The binder covered a mostly helical surface on a GntR family transcriptional regulator from Alphaproteobacteria. Leucine, valine, isoleucine and methionine side chains formed a nonpolar patch there, bordered by polar and charged residues.

Target: MAATQEGSLPGRRAQTEAGREGKGPVPPAGARGGEGGGSLNLSGLAYRAVSEMIRDRRLKGGETIVEQRLAETLGVSRTPLREALQRLEGEGLVVKAPNRSFVVRHVELAEYLQSLKVREILEPEAAALAAGRIPVPRLRALRAEAVELNAAPAHTDAHWTSDDAVHRVLAEHCGNKVMARLIESLRITTRLFEIAWLSDRVGPDSSEHIAILDALIDGDARAARRAVQAHIRSLSRFTLTMVG

Starting minibinder, 63 residues: MSIREELLEFLEKYAKDYPQLARAKAGVEKLYGDNPSPEEIKELEFLLRVFRQFVEEMEKLKQ

Structure prediction before any mutation:
Amino acid sequence: MAATQEGSLPGRRAQTEAGREGKGPVPPAGARGGEGGGSLNLSGLAYRAVSEMIRDRRLKGGETIVEQRLAETLGVSRTPLREALQRLEGEGLVVKAPNRSFVVRHVELAEYLQSLKVREILEPEAAALAAGRIPVPRLRALRAEAVELNAAPAHTDAHWTSDDAVHRVLAEHCGNKVMARLIESLRITTRLFEIAWLSDRVGPDSSEHIAILDALIDGDARAARRAVQAHIRSLSRFTLTMVG
Amino acid sequence: MSIREELLEFLEKYAKDYPQLARAKAGVEKLYGDNPSPEEIKELEFLLRVFRQFVEEMEKLKQ
């Protein structure tokens, strides 16, 4: 199977050629783009790239990460990649295997459903606490995005990103630091299962997020609690229909 | 026994059965010291209620 002529970064081939006069290694050409979008941060770039590869299943749950090959694919050295993988491990997206390699975390159905149950108890209360504490322009921006995504022809990564933002704004404004961290951790767990098992089955419907956002815009703590509870219960029902 | 100790003891009791409680235990240990403020005490009391409710519901499903 021959290598295709994919649009790789020009600097990868040039990193050995552009500066080669028998001198030592040059910095990775991954910085070729310069200062265009902000500070260069190779570890942050690697973190975001690996996160995206997990979300779109280019790296699958249970898969061992071959660090040298992945660093080459991303156009970074192993050091910033390893820093990114350690951060992902701390967040629960990857785990260390007994042989010290990084493995994409795999989540089973039982852990998913148990995690949704904790979310069902915890997140409605976070929403009630956050009601009236979230800047209304932020909520309106999120709502406008959810309306657009609801009308989309299919579910995409933008839908996952919007879902993350809606739930994150609740956690950030609930006033309880451990609650916020637990919600984030539980959402990473449930997202890993959803990516692995439900990505091909979820639709573009964002109406439940719109209902949550409407309750928050109204500052209605009871409506927000009910909307979030209903949303998490519907995730459980959807999953049981799909795997049952 | 303090509310922090009570919560950690509860989480430890069920940590082998429920990974969510193992992660919660680590979070509580990291974010709360031995002398929580009055506000932190309320946060810990709420978390204990959440995880008691969770375990109660999971134990019902085993029946």

Every structure and outcome here was computed, and none was measured. Each trial made one or more swaps in the parent, the best binder so far, and was judged against it.

## Trial 1: E43D

Consider E43D, which raised predicted affinity. On binder helix 3, E43 had packed against target N176. The shorter aspartate kept that contact and added a hydrogen bond, probably because its carboxylate sat better against the amide. D43 was carried forward.

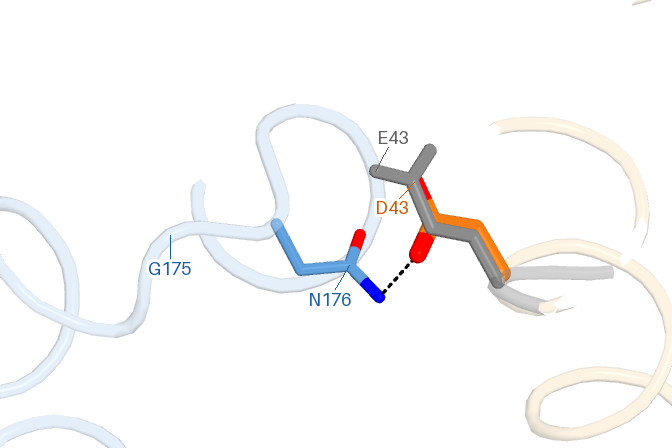
E43D beside target G175 and N176, with the old side chain gray, the new one orange and target residues blue. These views use one predicted model apiece and draw its polar contacts as dashes; the text counts only contacts that most of the models share.

## Trial 2: D43N

All told, the D43N variant was predicted to bind more weakly. Its placement was uncertain, but the neutral amide may have been a poorer hydrogen-bond partner for target N176. D43 stayed.

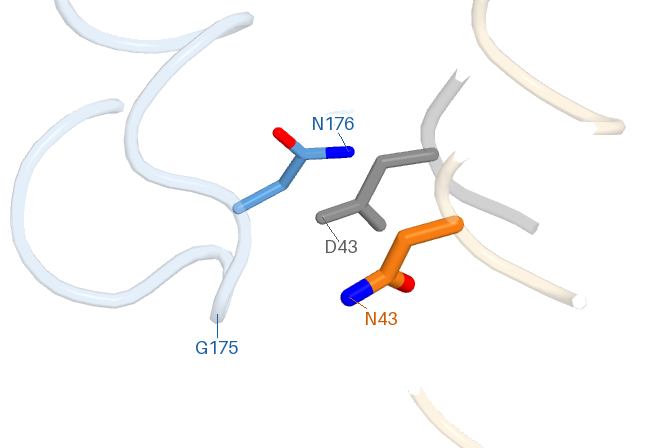
D43N beside target G175 and N176.

## Trial 3: F46Y

For F46Y, the computed call was far worse. F46, on binder helix 3, had packed against target L122, E125 and M179. The variant could not be placed reliably, so the cost of burying a hydroxyl there was only a possible cause. F46 stayed.

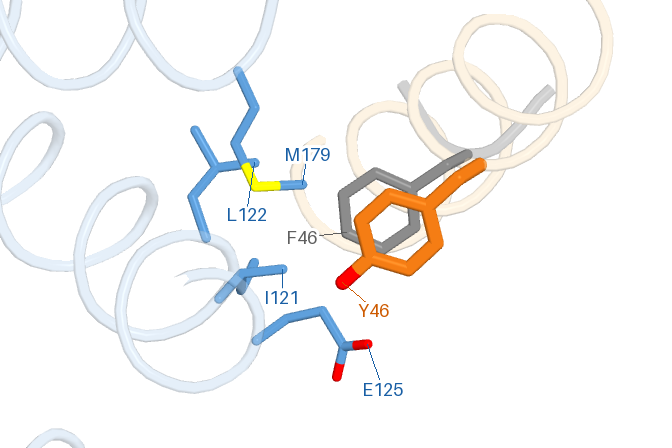
F46Y among target I121, L122, E125 and M179.

## Trial 4: A24V+Q53S

Consider A24V+Q53S, which sharply lowered predicted affinity and was dropped. A24 on binder helix 2 had grazed target L182, while Q53 on helix 3 lay against target I121. Valine may have crowded its site, or serine lost packing, but the paired swaps and an uncertain structure left this open.

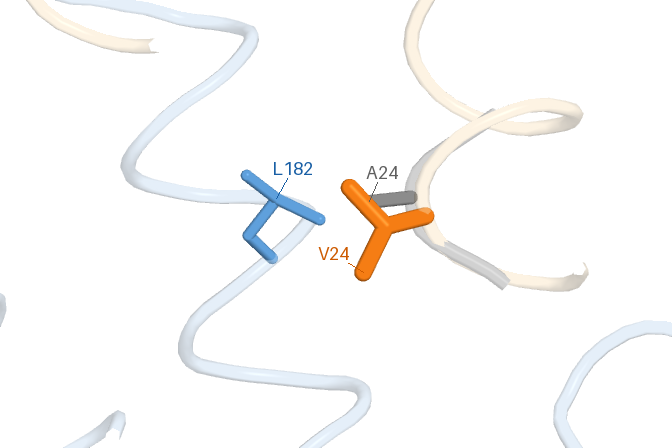
A24V near target L182, with the variant laid onto the parent's pose.

## Trial 5: F54L

Overall, the F54L variant was expected to bind far more weakly. The F54 ring, on binder helix 3, had rested against target Q114, K117 and V118. No dependable pose emerged, though leucine plausibly covered less of that surface. F54 stayed.

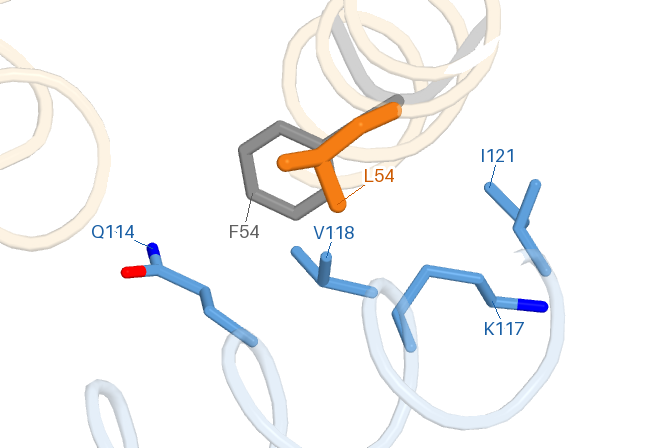
F54L on the parent's pose, with target Q114, K117, V118 and I121.

## Trial 6: L31V+F54M

For L31V+F54M, the prediction was far worse, and both swaps were discarded. They shortened a helix 2 side chain that had touched target V178 and R181, and removed the ring at binder position 54. The new contacts were unclear, and neither swap could be blamed alone.

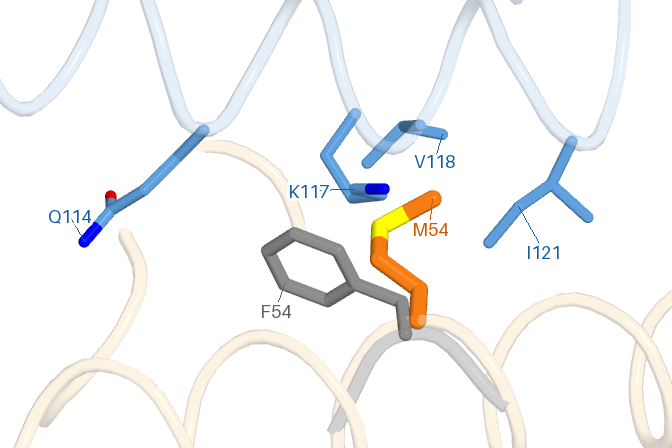
F54M on the parent's pose, with target Q114, K117, V118 and I121.

## Trial 7: Q53M

Take Q53M: relative to the parent, modelled affinity fell. Methionine might have seemed a natural partner for target I121, against which the glutamine had packed. The variant had no trustworthy pose, and contacts did not explain the loss. Q53 stayed.

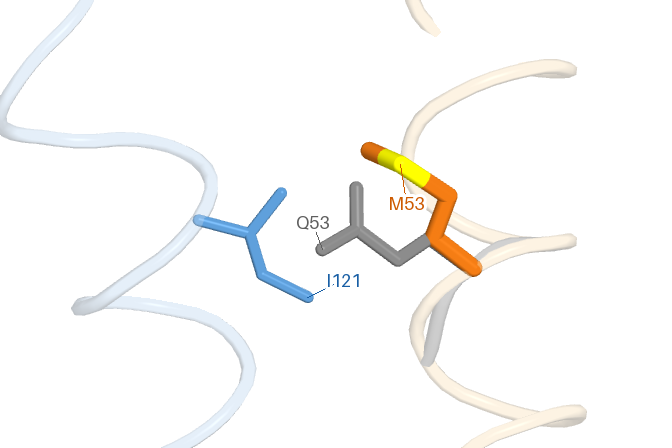
Q53M on the parent's pose, beside target I121.

## Trial 8: L47F

All told, the L47F variant was predicted to bind more weakly. L47, on binder helix 3, had fitted against target V178 and L182. A ring may have been too bulky there, although its position was unresolved. L47 stayed.

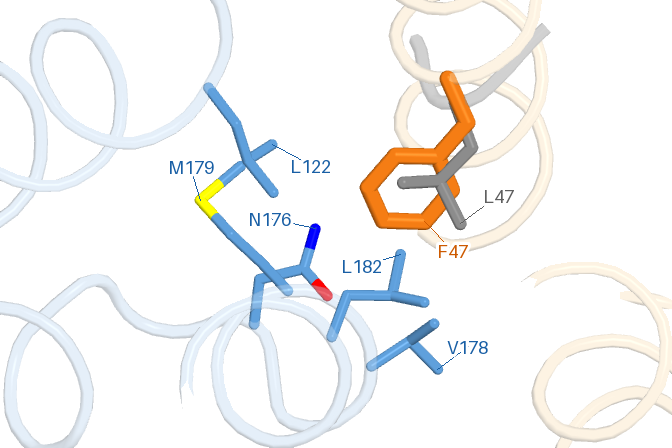
L47F among target L122, V178, M179 and L182.

## Trial 9: R23K+F54E

For R23K+F54E, the computed call was worse, and the parent stood. R23, on binder helix 2, had made a salt bridge to target E111 and a hydrogen bond to T189, close to the like charge of R105. Lysine offered less reach, while glutamate put a charge where binder F54 had covered target V118. Either could have hurt, and the model was too uncertain to say.

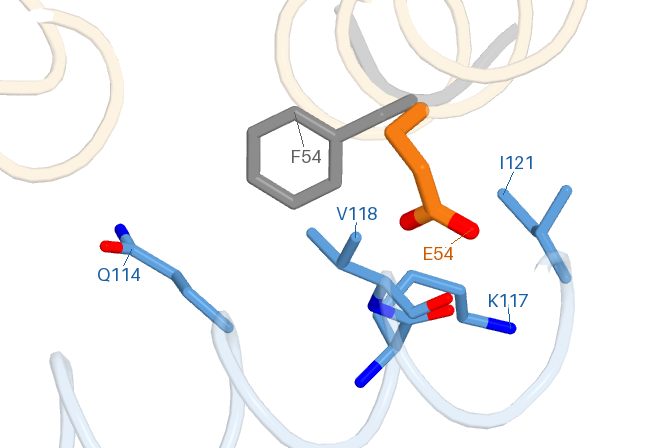
F54E on the parent's pose, with target Q114, K117, V118 and I121.

## Trial 10: R23Y+G27F

Consider R23Y+G27F, which greatly raised predicted affinity. Binder Y23 gave up arginine's salt bridge and hydrogen bond, escaped its charge repulsion, and only brushed target R105, E111, L182 and S185. One turn along helix 2, glycine had made no steady contact, whereas F27 packed against target V178, R181, L182 and S185. Filling that space seemed the likelier benefit, although this trial did not separate the swaps. Both were carried forward.

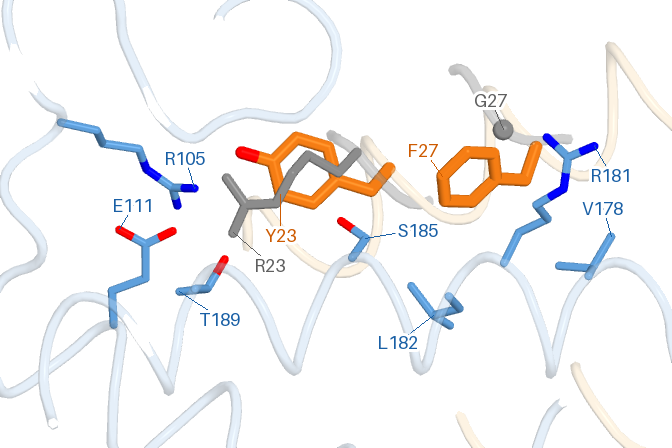
R23Y+G27F with target R105, E111, V178, R181, L182 and S185.

## Trial 11: A24F

Overall, the A24F variant was expected to bind far more weakly. Binder A24 had only light contact with target L182, but light contact need not mean spare room. Crowding was a reasonable guess, with no reliable structure to confirm it. A24 stayed.

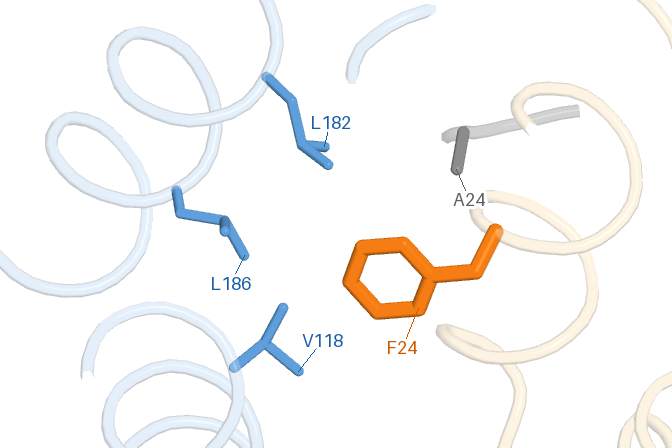
A24F near target V118, L182 and L186.

## Trial 12: Q20T

For Q20T, the prediction was far better. Near the start of binder helix 2, glutamine had packed against target Q114, S115, V118 and L186 and hydrogen-bonded to S115. Threonine kept that bond and the Q114 packing. It added hydrogen bonds to the backbone of target E111 and S115, and to Q114 through both its side chain and its backbone.

The shorter residue probably let the helix settle closer to these polar groups. Elsewhere, binder Y23 gained packing against target R105 and S185 and a hydrogen bond to S185, while binder Y32, F46 and V50 lost contact with target V178, E125 and I121, respectively. T20 was carried forward.

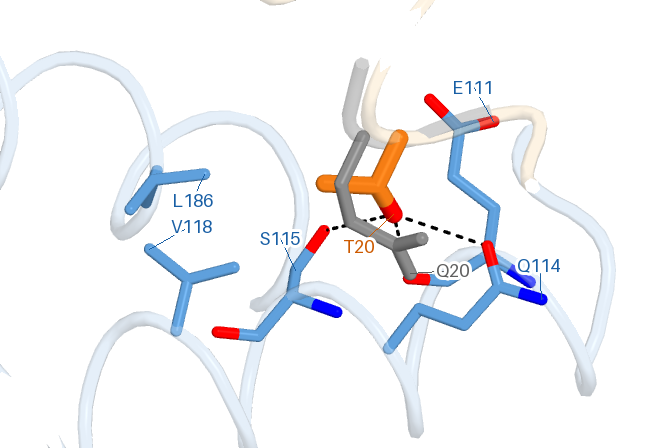
Q20T with target E111, Q114, S115, V118 and L186, the parent laid onto the new pose.

## Trial 13: V50E

Take V50E, which sharply lowered modelled affinity. V50, on binder helix 3, had sat against target L122. The variant found no convincing placement, perhaps because a carboxylate is costly to bury beside leucine. V50 stayed.

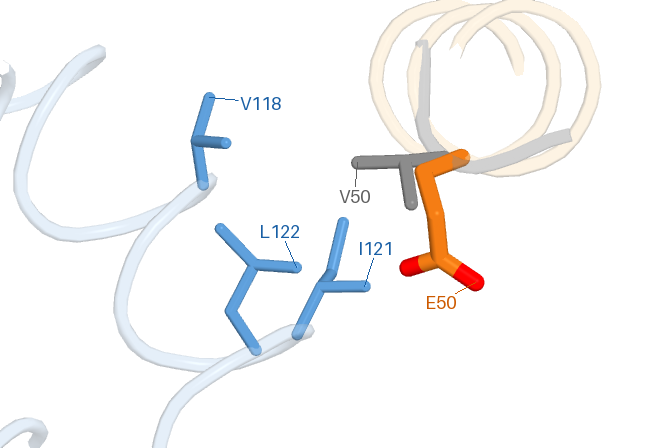
V50E on the parent's pose, with target V118, I121 and L122.

## Trial 14: F46I

All told, the F46I variant was predicted to bind far more weakly. The ring had packed against target L122, V178 and M179, whereas isoleucine merely grazed L129 and M179. Binder Y32 and V50 regained target V178 and I121, but binder P19 lost target E111, and T20 lost its bond to the E111 backbone and its own backbone bond to Q114. These distant changes suggested that the whole binder had shifted. F46 stayed.

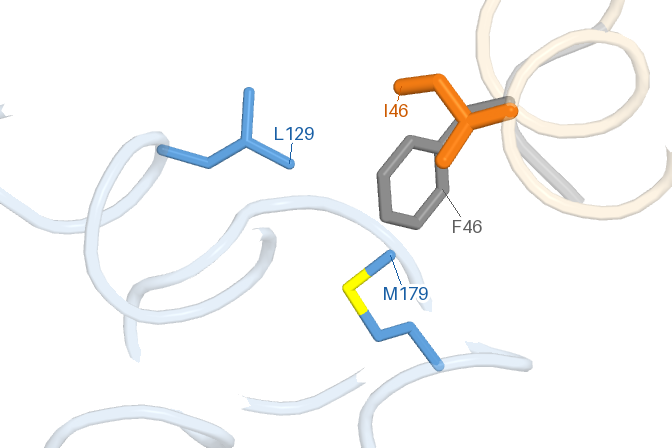
F46I with target L129 and M179, the parent laid onto the new pose.

## Trial 15: Y23R

For Y23R, the computed call was better. Tyrosine's contacts with target S185 were lost, but arginine still packed against R105 and restored the salt bridge to E111, which apparently outweighed the nearby like charge. This pointed to binder F27 as the source of the gain in trial 10, although T20 had since changed the setting. R23 was carried forward.

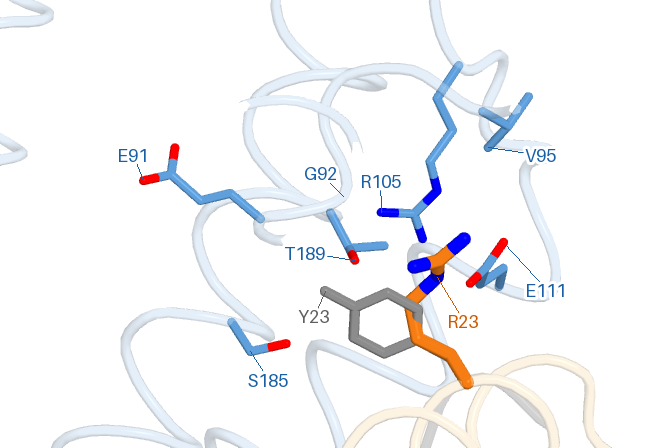
Y23R with target R105, E111, S185 and T189.

## Trial 16: F46I

Consider F46I on the parent carrying R23: predicted affinity again fell steeply. The ring's packing gave way to a glancing contact with target M179. Binder Y32 and V50 recovered the same partners as before, while P19 lost target E111, and T20 lost its E111 backbone bond and its packing against target Q114. Restoring arginine evidently could not compensate, and F46 stayed.

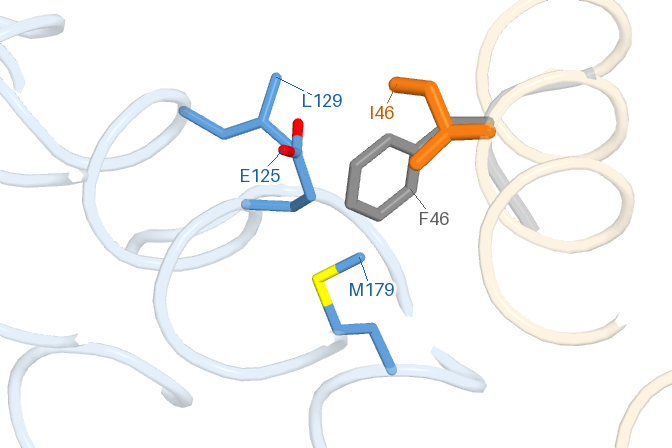
F46I with target E125, L129 and M179, the parent laid onto the new pose.

## Trial 17: F27M

Overall, the F27M variant was expected to bind more weakly. Phenylalanine had spanned target R181, L182 and S185, whereas methionine reached only L182. Binder T20 also lost its packing against target Q114 and its bond to the S115 backbone, suggesting that the broad ring helped seat helix 2. F27 stayed.

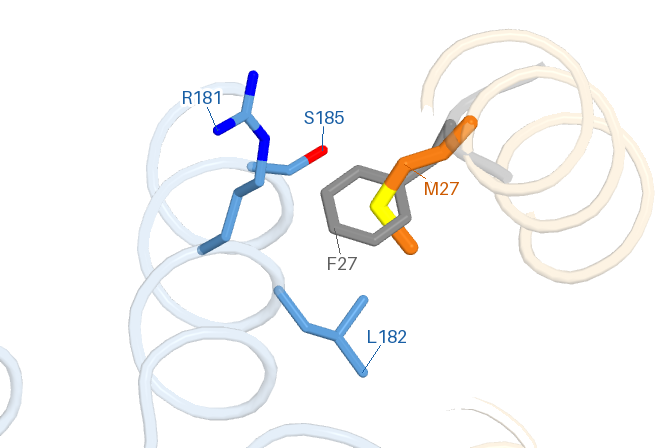
F27M with target R181, L182 and S185.

## The resulting design

The best design came from trial 15 and carried Q20T+G27F+E43D. It was predicted to bind far better than the start, with a confidently modelled interface.

Final binder: MSIREELLEFLEKYAKDYPTLARAKAFVEKLYGDNPSPEEIKDLEFLLRVFRQFVEEMEKLKQ

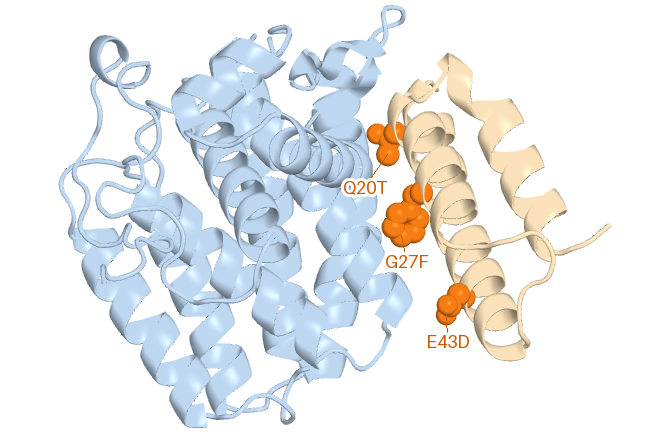
The final complex, with the target pale blue, the binder pale orange and side chains that differ from the start as orange spheres.

On binder helix 2, the predictions favored a short hydrogen-bonding threonine at 20 against target E111, Q114 and S115, arginine at 23 to pair with E111, and phenylalanine at 27 across R181, L182 and S185. On helix 3, they favored phenylalanine at 46 against target L122, V178 and M179, and at 54 against Q114, K117 and V118. Aspartate was preferred at binder position 43, although in the final model it touched target V178 instead of bonding to N176.

The predictions disfavored tyrosine or isoleucine at binder position 46, methionine at 27 or 53, leucine at 54, a bulky ring at 24 or 47, and a negative charge at 50. The favored binder laid phenylalanine rings over the target's nonpolar patch, kept smaller nonpolar side chains between them, and met the rim with polar groups of suitable length and charge.